Biochemist: How does the starting nanobody sit on its target, Immunity protein 50 from Pseudomonas?

The target sequence is: MKYWNELDGSTLLNKIFSKPIKIGKIALFSLRIENDQPSINLGFDIPEFPDILPEKWKNKGYNTCRIGITCNEISNLKIHNLPTHEIFALEIKNENTHFKLEAKSKSAIMTFSAKFVSLNGPSVYINGPDDYYF

The starting design is: QVQLQESGGGLVQPGGSLRLSCAASGFTNVFDVYSWVRQAPGEGREWVSSIKPAVDQTWYADSVKGRFTIARDNVKNTLYLLMDSLKSDDTAVYYCAKTTLTESGRYFTYWGQGTQVTVSS

Modelled complex:
Amino acid sequence: MKYWNELDGSTLLNKIFSKPIKIGKIALFSLRIENDQPSINLGFDIPEFPDILPEKWKNKGYNTCRIGITCNEISNLKIHNLPTHEIFALEIKNENTHFKLEAKSKSAIMTFSAKFVSLNGPSVYINGPDDYYF
Amino acid sequence: QVQLQESGGGLVQPGGSLRLSCAASGFTNVFDVYSWVRQAPGEGREWVSSIKPAVDQTWYADSVKGRFTIARDNVKNTLYLLMDSLKSDDTAVYYCAKTTLTESGRYFTYWGQGTQVTVSS
């Protein structure tokens, strides 16, 4: 699987980006594991920023695009070190009946299988300790 | 620490052109965003344009779209703002800014000193 656009829930992503967006580096800010579903939710920033901006996002100086994934019916979860606020290389392999996911940073690795993977968002923010409009 | 230094401001007539430069360092993070932000006398700061060099993306405020171009020279580590069809409303101090994601996962914005652009006849 090469592009975020291949995931279920990518309708808005397809409208705000003129080109397919490759799955790759992410700036992870949220990991949630629901052991009784079982599910994993990831929230992160991507390097790309939308080039077909809705009117409400124009002229605001937004600089960051945020998405996430919801992974359902997960299995074979392995974590080496706690994934924190780091840059990860994310890979999603479509194995026909399920997906295999790997998130790897300098200090941490998380791997698991999921039957369903869906995209959440996108949304846009101004990130930084000082917002340049204020 | 990131250092940013603007240059290229000056006095220009309406309809004229100007190129601002921002000497920068440390273009290594794919989450880096470089921006031009301006401040007219007695006004708040106004975002002008941004670039994400790693993904070759640029975007502009509607007030400058079609007149201004943001660009980067990867060899010189220099950010540019090419300004055409200048108007009196473009009179401001222009700042270059860098928003970067640190290894700790926190974003920081670094500001240059600013360069004055004055558009008057």
């Amino acid at each position: 699987m090469k592009y975020w656009n291949e995931l279920d829930g990518s309708t808005l992503l397809n409208k705000i980006f003129s080109k397919p967006i490759k799955i790759g580096k992410i700036a992870l800010f949220s990991l949630r594991i629901e052991n009784d579903q079982p599910s994993i939710n990831l929230g992160f920033d991507i390097p790309e920023f939308p080039d077909i901006l809705p009117e409400k996002w124009k002229n605001k100086g937004y600089n960051t695009c945020r998405i996430g994934i919801t992974c359902n019916e997960i299995s074979n979860l392995k974590i080496h070190n706690l994934p924190t606020h780091e840059i990860f290389a994310l890979e999603i392999k479509n194995e026909n009946t399920h997906f295999k996911l790997e998130a790897k940073s300098k200090s941490a690795i998380m791997t698991f299988s999921a039957k369903f993977v869906s995209l959440n968002g996108p949304s846009v923010y101004i990130n930084g300790p000082d917002d340049y409009y204020f | 620490q990131v250092q940013l230094q603007e240059s290229g401001g000056g006095l220009v007539q309406p309809g004229g052109s100007l190129r601002l430069s921002c000497a920068a360092s440390g273009f290594t993070n794919v989450f880096d965003v470089y921006s031009w932000v301006r401040q007219a006398p007695g006004e708040g700061r106004e975002w002008v344009s941004s670039i994400k060099p790693a993904v070759d993306q640029t975007w502009y405020a509607d007030s400058v779209k079609g007149r201004f171009t943001i660009a980067r020279d990867n060899v010189k580590n220099t950010l540019y703002l090419l300004m055409d069809s200048l108007k009196s409303d473009d009179t401001a101090v222009y700042y270059c800014a860098k928003t970067t994601l640190t290894e700790s996962g926190r974003y920081f914005t670094y500001w240059g000193q600013g360069t004055q652009v004055t558009v008057s006849s």

Structural biologist: All structures and binding effects here are model predictions, not experimental findings. Numbering is sequential along each chain, with no antibody scheme. In CDR1, Phe31 lies among target Lys25, Ile26, Ala27, Asp45, Ile46, Pro47 and Ile87. In CDR2, Lys52, Gln57 and Trp59 hydrogen-bond to the target backbone at Pro47, Phe49 and Tyr62, respectively. In CDR3, Leu101 meets target Ile87 and Tyr107 hydrogen-bonds to target Asp45. Several framework residues rest against target Tyr132.

Biochemist: What do p.Asn29Lys and p.Ser35Thr in CDR1 do, together with p.Gln57Tyr?

Structural biologist: They are predicted to improve binding, and all carry forward. Positions 29 and 35 give up faint contacts. Tyr57 loses glutamine's backbone hydrogen bond and its contact with target Glu48, but stays against target Phe49. Pairing two aromatic rings may help, though its effect isn't isolated.

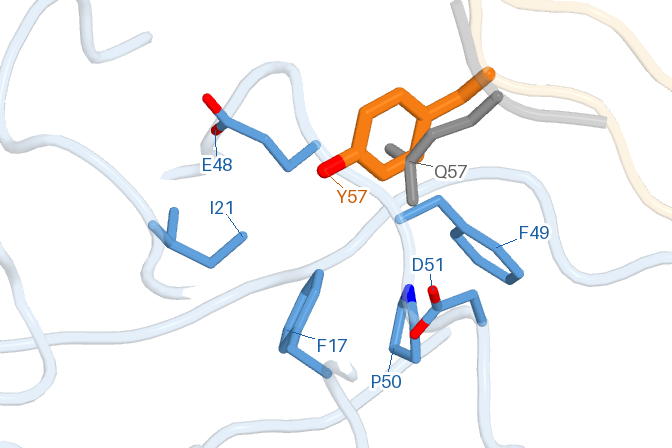
The p.Gln57Tyr mutation, with the old side chain gray, the new one orange and target residues, including Glu48 and Phe49, blue. Dashes in these pictures mark polar contacts in a single prediction; some don't hold up in repeat predictions, and the text doesn't count them.

Biochemist: What about p.Lys52Arg, with p.Ser104Gly and p.Thr109Val in CDR3?

Structural biologist: This variant scores below the best design so far. Arg52 keeps the bond to target Pro47 and adds others to target Asn63 and Thr64, while positions 104 and 109 remain in marginal contact. Framework Trp47 loses target Phe134. Extra hydrogen bonds alone don't guarantee a better prediction.

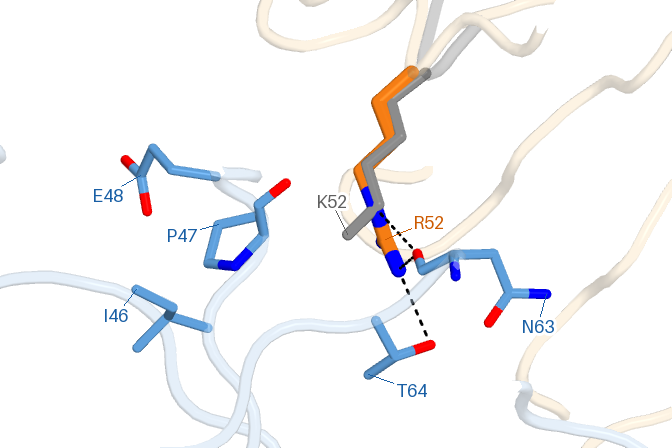
The p.Lys52Arg mutation near target Pro47, Asn63 and Thr64.

Biochemist: And p.Phe31His, with p.Val55Ile and p.Tyr57Ser in CDR2?

Structural biologist: That design is far less likely to bind, by the model. It can't be placed reliably, so its contacts are unknown. Polar histidine may suit Phe31's largely hydrophobic surroundings poorly, and serine removes the ring beside target Phe49. Enlarging Val55, next to target Pro47, could also contribute.

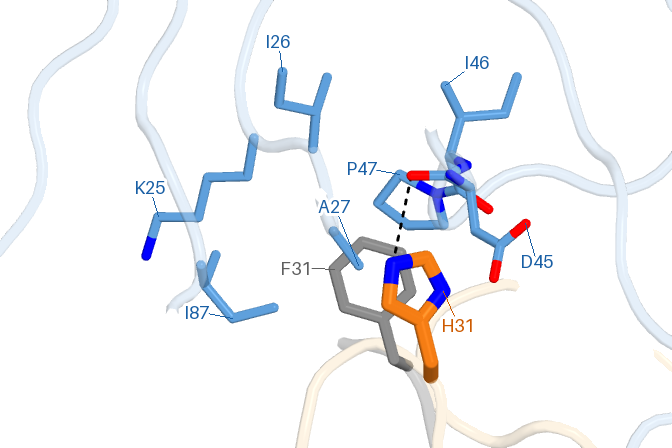
The p.Phe31His mutation with target Ile26, Ile46, Pro47 and Ile87.

Biochemist: How does CDR3 take p.Thr99Ile, p.Arg106Lys and p.Thr109Leu?

Structural biologist: The step is predicted to be deleterious. Where the threonines only graze the surface, Ile99 rests on target Tyr132 and Leu109 on target Pro129 and Tyr132. Binder position 106 has no lasting contact either way. The added packing doesn't explain the decline.

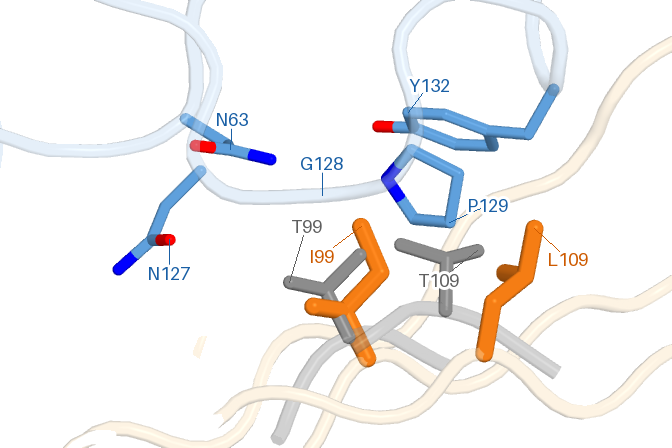
The p.Thr109Leu and p.Thr99Ile mutations near target Asn127, Pro129 and Tyr132.

Biochemist: What happens with p.Val33Pro, p.Thr35Ser and p.Lys52Arg?

Structural biologist: They are predicted to impair binding severely, and no dependable complex emerges. Val33 in CDR1 ordinarily touches target Asn63. Proline restricts the backbone and lacks an amide hydrogen, so it might distort that loop, though the other mutations can't be excluded.

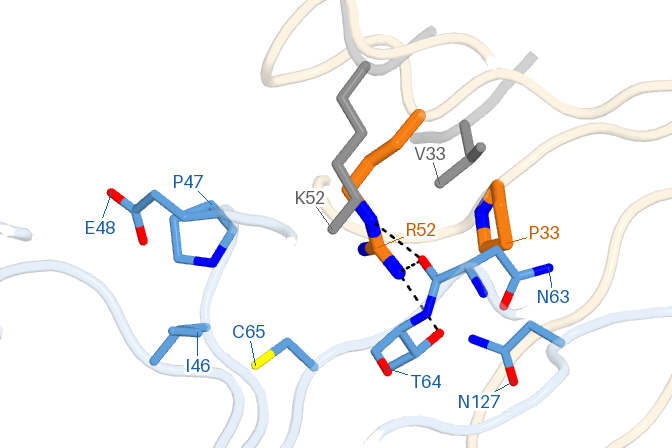
The p.Lys52Arg and p.Val33Pro mutations with target Pro47, Asn63 and Thr64.

Biochemist: How about p.Trp59Val, p.Thr99Ser and p.Leu101Trp?

Structural biologist: Together they score below the best design so far. Trp101 adds target Ala27 and His85 to leucine's contact, and position 99 stays peripheral. But Val59 loses tryptophan's backbone bond and its packing against target Phe49 and Asn63, while Tyr107 loses its bond to target Asp45. Those losses plausibly outweigh the gain.

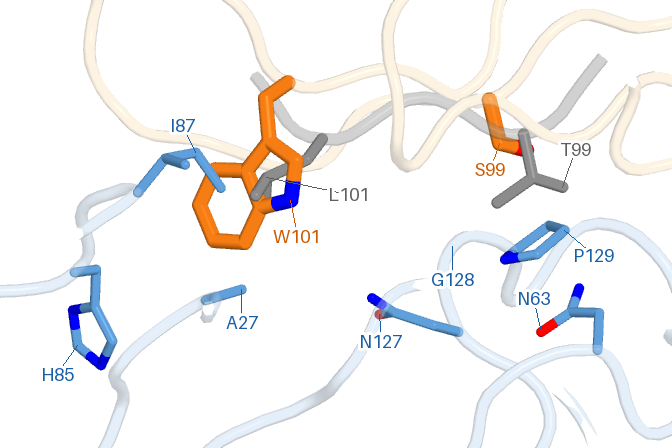
The p.Leu101Trp and p.Thr99Ser mutations near target Ala27, His85, Ile87 and Asn127.

Biochemist: And p.Tyr57Met, p.Trp59Ser and p.Thr109Asn?

Structural biologist: By the model, this variant is less likely to bind. Met57 still meets target Phe49, and Asn109 settles against target Gly128 and Pro129, but Ser59 makes no persistent contact. Again, a small side chain seems unable to span the gap that tryptophan fills.

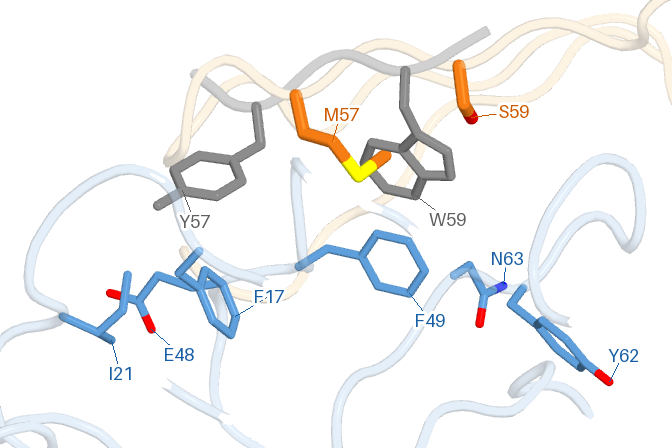
The p.Tyr57Met and p.Trp59Ser mutations with target Phe49, Tyr62 and Asn63.

Biochemist: What comes of p.Thr99Gln, p.Tyr107His and p.Thr109Ser?

Structural biologist: The predicted effect is deleterious. Gln99 gains a hydrogen bond to target Asn63, and Ser109 only brushes the surface. His107 bonds to target Asn127 in place of Asp45, perhaps because it is too short to reach the carboxylate as tyrosine's hydroxyl does. Which change is costly remains unclear.

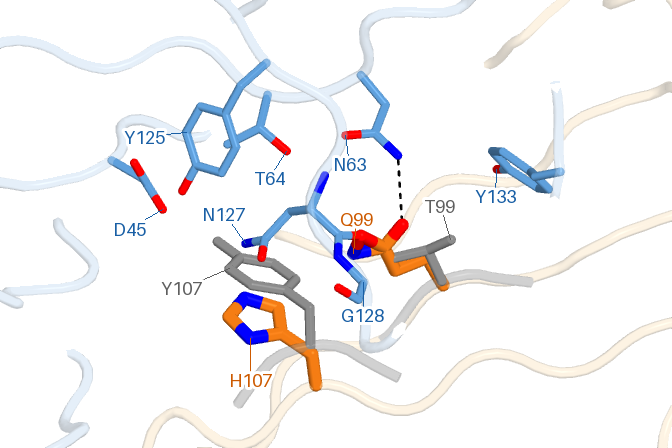
The p.Tyr107His and p.Thr99Gln mutations near target Asp45, Asn63 and Asn127.

Biochemist: What about p.Phe31Tyr, p.Ser104Asn and p.Gly105Ser?

Structural biologist: That step scores far below the best design so far. Tyr31 hydrogen-bonds to the target backbone at Lys25, Ala27 and Asp45, but loses target Ile26. Position 104 still skims target His85, while Ser105 presses closer to it and bonds to the backbone of target Glu86. Burying tyrosine's hydroxyl may cost more than its bonds repay, or CDR3 may need Gly105's flexibility.

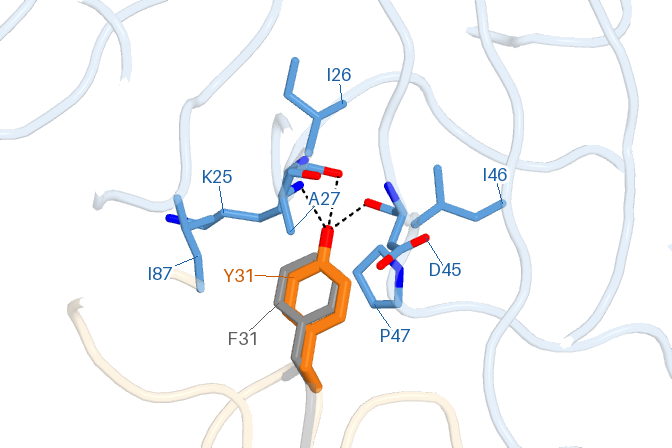
The p.Phe31Tyr mutation among target Lys25, Ile26, Ala27 and Asp45.

Biochemist: How do p.Val33Ile, p.Tyr57Asn and p.Thr109Leu fare?

Structural biologist: They are predicted to impair binding. Ile33 keeps target Asn63, Asn57 keeps target Phe49 and bonds to its backbone, and Leu109 lies against target Pro129 and Tyr132. Losing the ring at 57 might matter, but the contacts offer no clear cause.

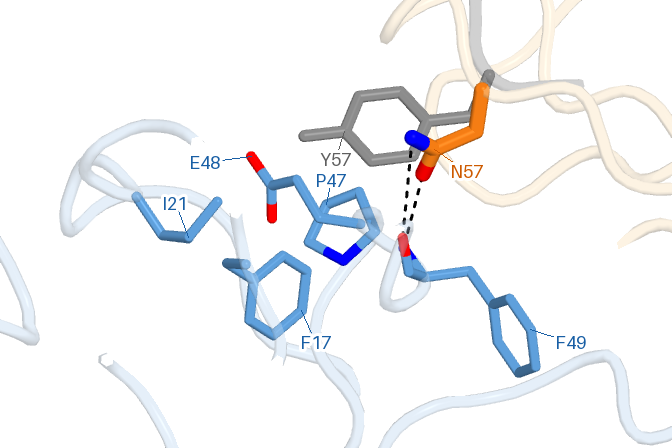
The p.Tyr57Asn mutation beside target Glu48 and Phe49.

Biochemist: And p.Val30Ile in CDR1, with p.Ser104Gly and p.Tyr107Val?

Structural biologist: This design is more likely to bind, by the model, and becomes the best design so far. The longer Ile30 reaches target Lys25 as well as Pro47, and Gly104 stays lightly against target His85. Val107 keeps target Asn127 but cannot hydrogen-bond to Asp45, while binder Thr99 gains a bond to target Tyr132. The new contacts or a more pliable CDR3 may offset that loss.

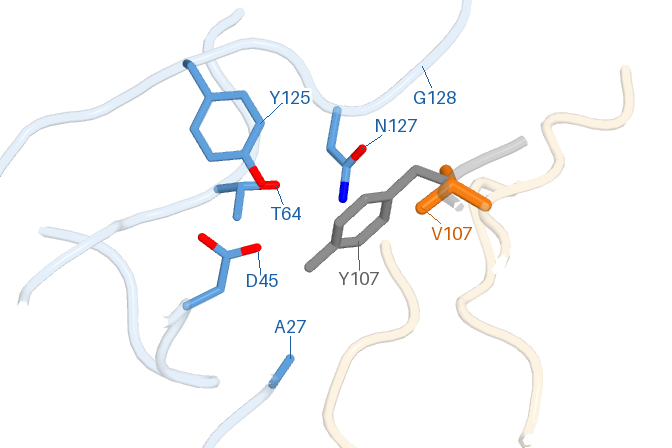
The p.Tyr107Val mutation near target Asp45 and Asn127.

Biochemist: From there, what do p.Lys52Arg, p.Val107Tyr and p.Thr109Val do?

Structural biologist: They are predicted to be deleterious. Arg52 trades the bond to target Pro47 for bonds to target Asn63 and Thr64, and Tyr107 bonds to target Asp45 and Asn127. Val109 keeps target Pro129 but loses Tyr132, and binder Thr99 loses its bond to that tyrosine too. Loosening this patch may outweigh the gains.

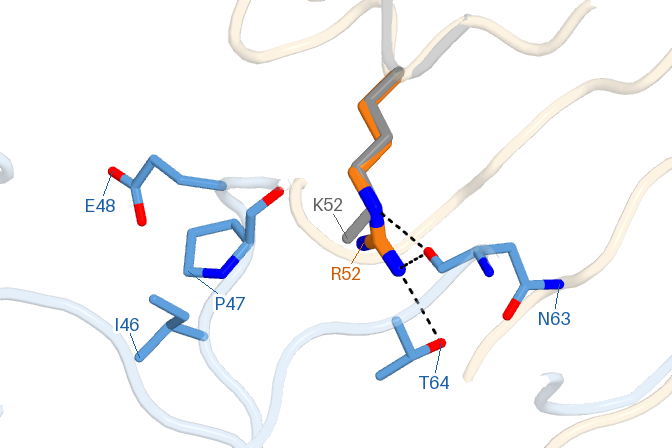
The p.Lys52Arg mutation with target Pro47, Asn63 and Thr64.

Biochemist: What about p.Lys52Gly, p.Gly105Glu and p.Val107Ile?

Structural biologist: The model makes this variant much less likely to bind and finds no trustworthy arrangement for it. Gly52 has no side chain to bond with target Pro47, Glu105 adds bulk and charge near target His85, and Ile107 enlarges the residue beside target Asn127. Any of these could contribute.

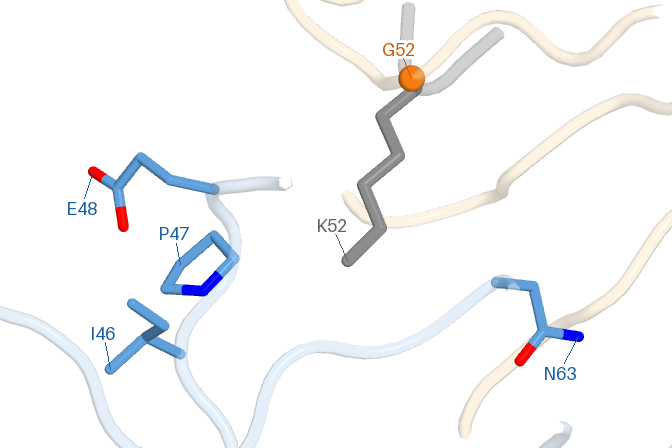
The p.Lys52Gly mutation, laid onto the earlier design's pose, with target Pro47 and Asn63.

Biochemist: And p.Val33Leu, p.Trp59Ile and p.Thr109Phe?

Structural biologist: These score below the best design so far. Leu33 retains target Asn63. Phe109 spreads over target Asn127, Gly128 and Pro129, while binder Val107 loses its contact there. Ile59 meets target Leu53 but gives up tryptophan's packing and backbone bond, a likely cost given the other replacements at 59.

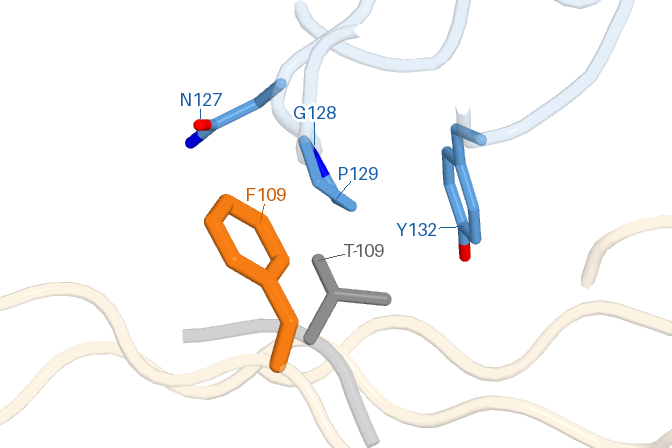
The p.Thr109Phe mutation near target Asn127, Gly128, Pro129 and Tyr132.

Biochemist: What happens with p.Lys52Arg, p.Thr58Pro and p.Val107Tyr?

Structural biologist: The step is predicted to be beneficial, and all three carry forward. Arg52 keeps the bond to target Pro47 and adds the target's Asn63 backbone and Thr64, while Tyr107 regains target Asp45. Position 58 has no stable contact before or after, but proline may stiffen CDR2, where Ala54 now meets target Pro47, Val55 meets target Glu48 and Tyr57 bonds to the backbone of target Phe49. The same arginine and tyrosine lose ground alongside p.Thr109Val, so adding Pro58, keeping Thr109 or both appear to make the difference.

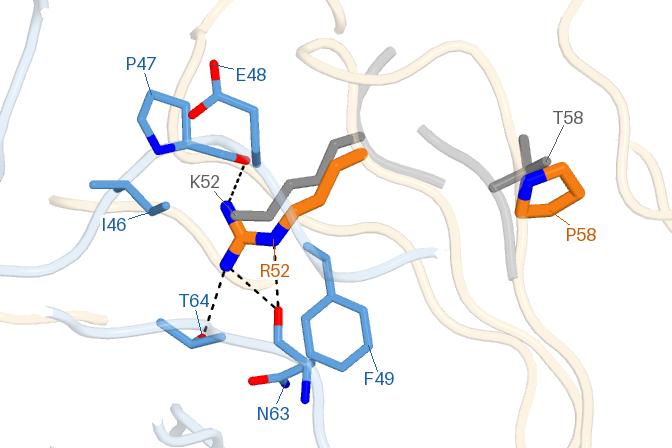
The p.Lys52Arg and p.Thr58Pro mutations with target Pro47, Phe49, Asn63 and Thr64.

Biochemist: How about p.Ile30Val, p.Tyr57Gln and p.Glu103Ser?

Structural biologist: Binding is predicted to be impaired. Position 30 shifts from target Pro47 to Ile87. Gln57 keeps the backbone bond but leans on target Phe49 instead of Asp51, and binder Ala54 loses its contact. In CDR3, Ser103 drops a glancing contact with target His85. Smaller side chains may fill these edges less well.

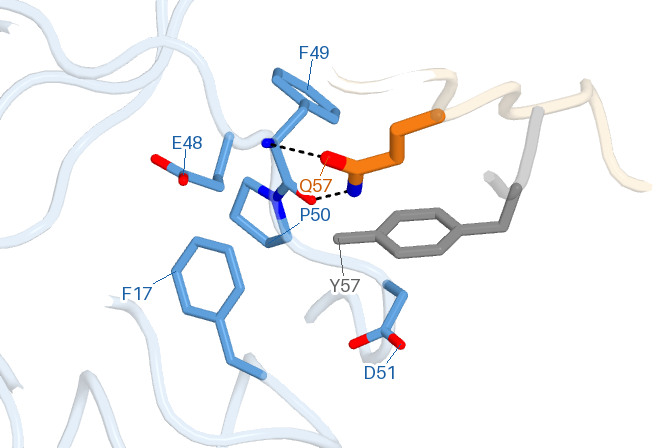
The p.Tyr57Gln mutation beside target Phe49 and Asp51.

Biochemist: And p.Val33Pro, p.Ala54Gly and p.Glu103Ser?

Structural biologist: They are predicted to be strongly deleterious, leaving the binder's placement uncertain. Gly54 removes the methyl group that touches target Pro47, and Ser103 shortens a marginal side chain. Both variants containing Pro33 lack a reliable complex, suggesting that proline is poorly tolerated beside target Asn63, although it never appears alone.

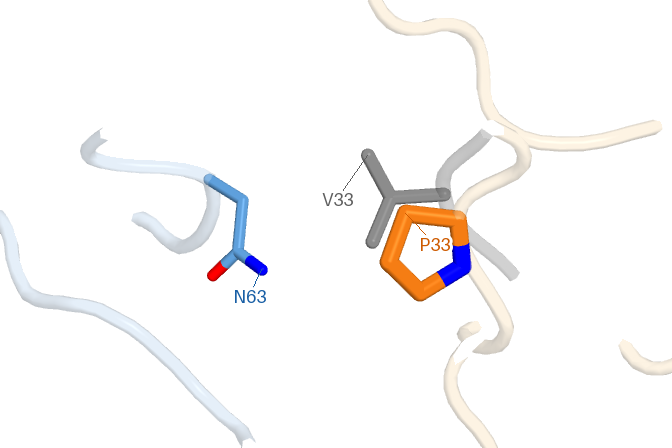
The p.Val33Pro mutation with target Asn63.

Biochemist: Which design is best overall?

Structural biologist: The one carrying p.Asn29Lys, p.Val30Ile, p.Ser35Thr, p.Lys52Arg, p.Gln57Tyr, p.Thr58Pro and p.Ser104Gly. It scores far above the start, with a confidently predicted interface.

Its sequence is: QVQLQESGGGLVQPGGSLRLSCAASGFTKIFDVYTWVRQAPGEGREWVSSIRPAVDYPWYADSVKGRFTIARDNVKNTLYLLMDSLKSDDTAVYYCAKTTLTEGGRYFTYWGQGTQVTVSS

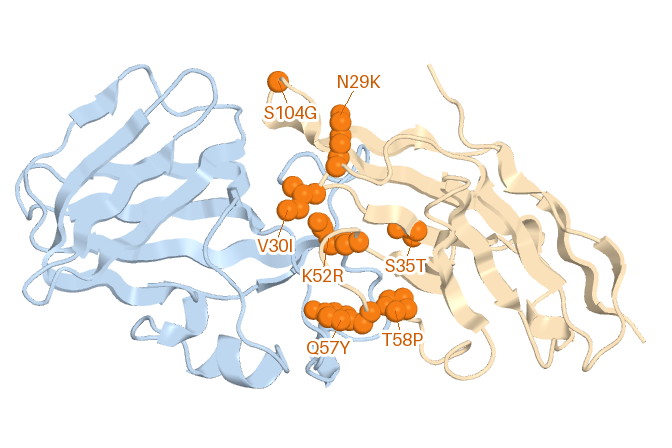
The whole final complex, with the target pale blue, the binder pale orange and side chains that differ from the start as orange spheres.

Biochemist: So what does this target want from a binder?

Structural biologist: The predictions favor two aromatic anchors: Phe31 in the hydrophobic patch around target Ile26, Ile46 and Ile87, and Trp59 across target Phe49 and Asn63, bonding to the backbone of target Tyr62. They favor a long hydrogen-bond donor at 52, with arginine coming out ahead only in the design with Pro58, and tyrosine at 57 beside target Phe49. Aliphatic Ile30, Val33 and Leu101 supply the surrounding packing. In CDR3, the favored design has Gly104's backbone bonding to target His85, Thr109 against target Pro129 and Tyr107 reaching target Asp45, though valine at 107 also features in a predicted improvement.

Because mutations come in groups, what to avoid is an inference. The predictions disfavor more polar rings at 31, proline at 33, glycine at 52, smaller residues at 59, and replacing Thr99, Gly105 or Thr109, even when the replacement adds contacts.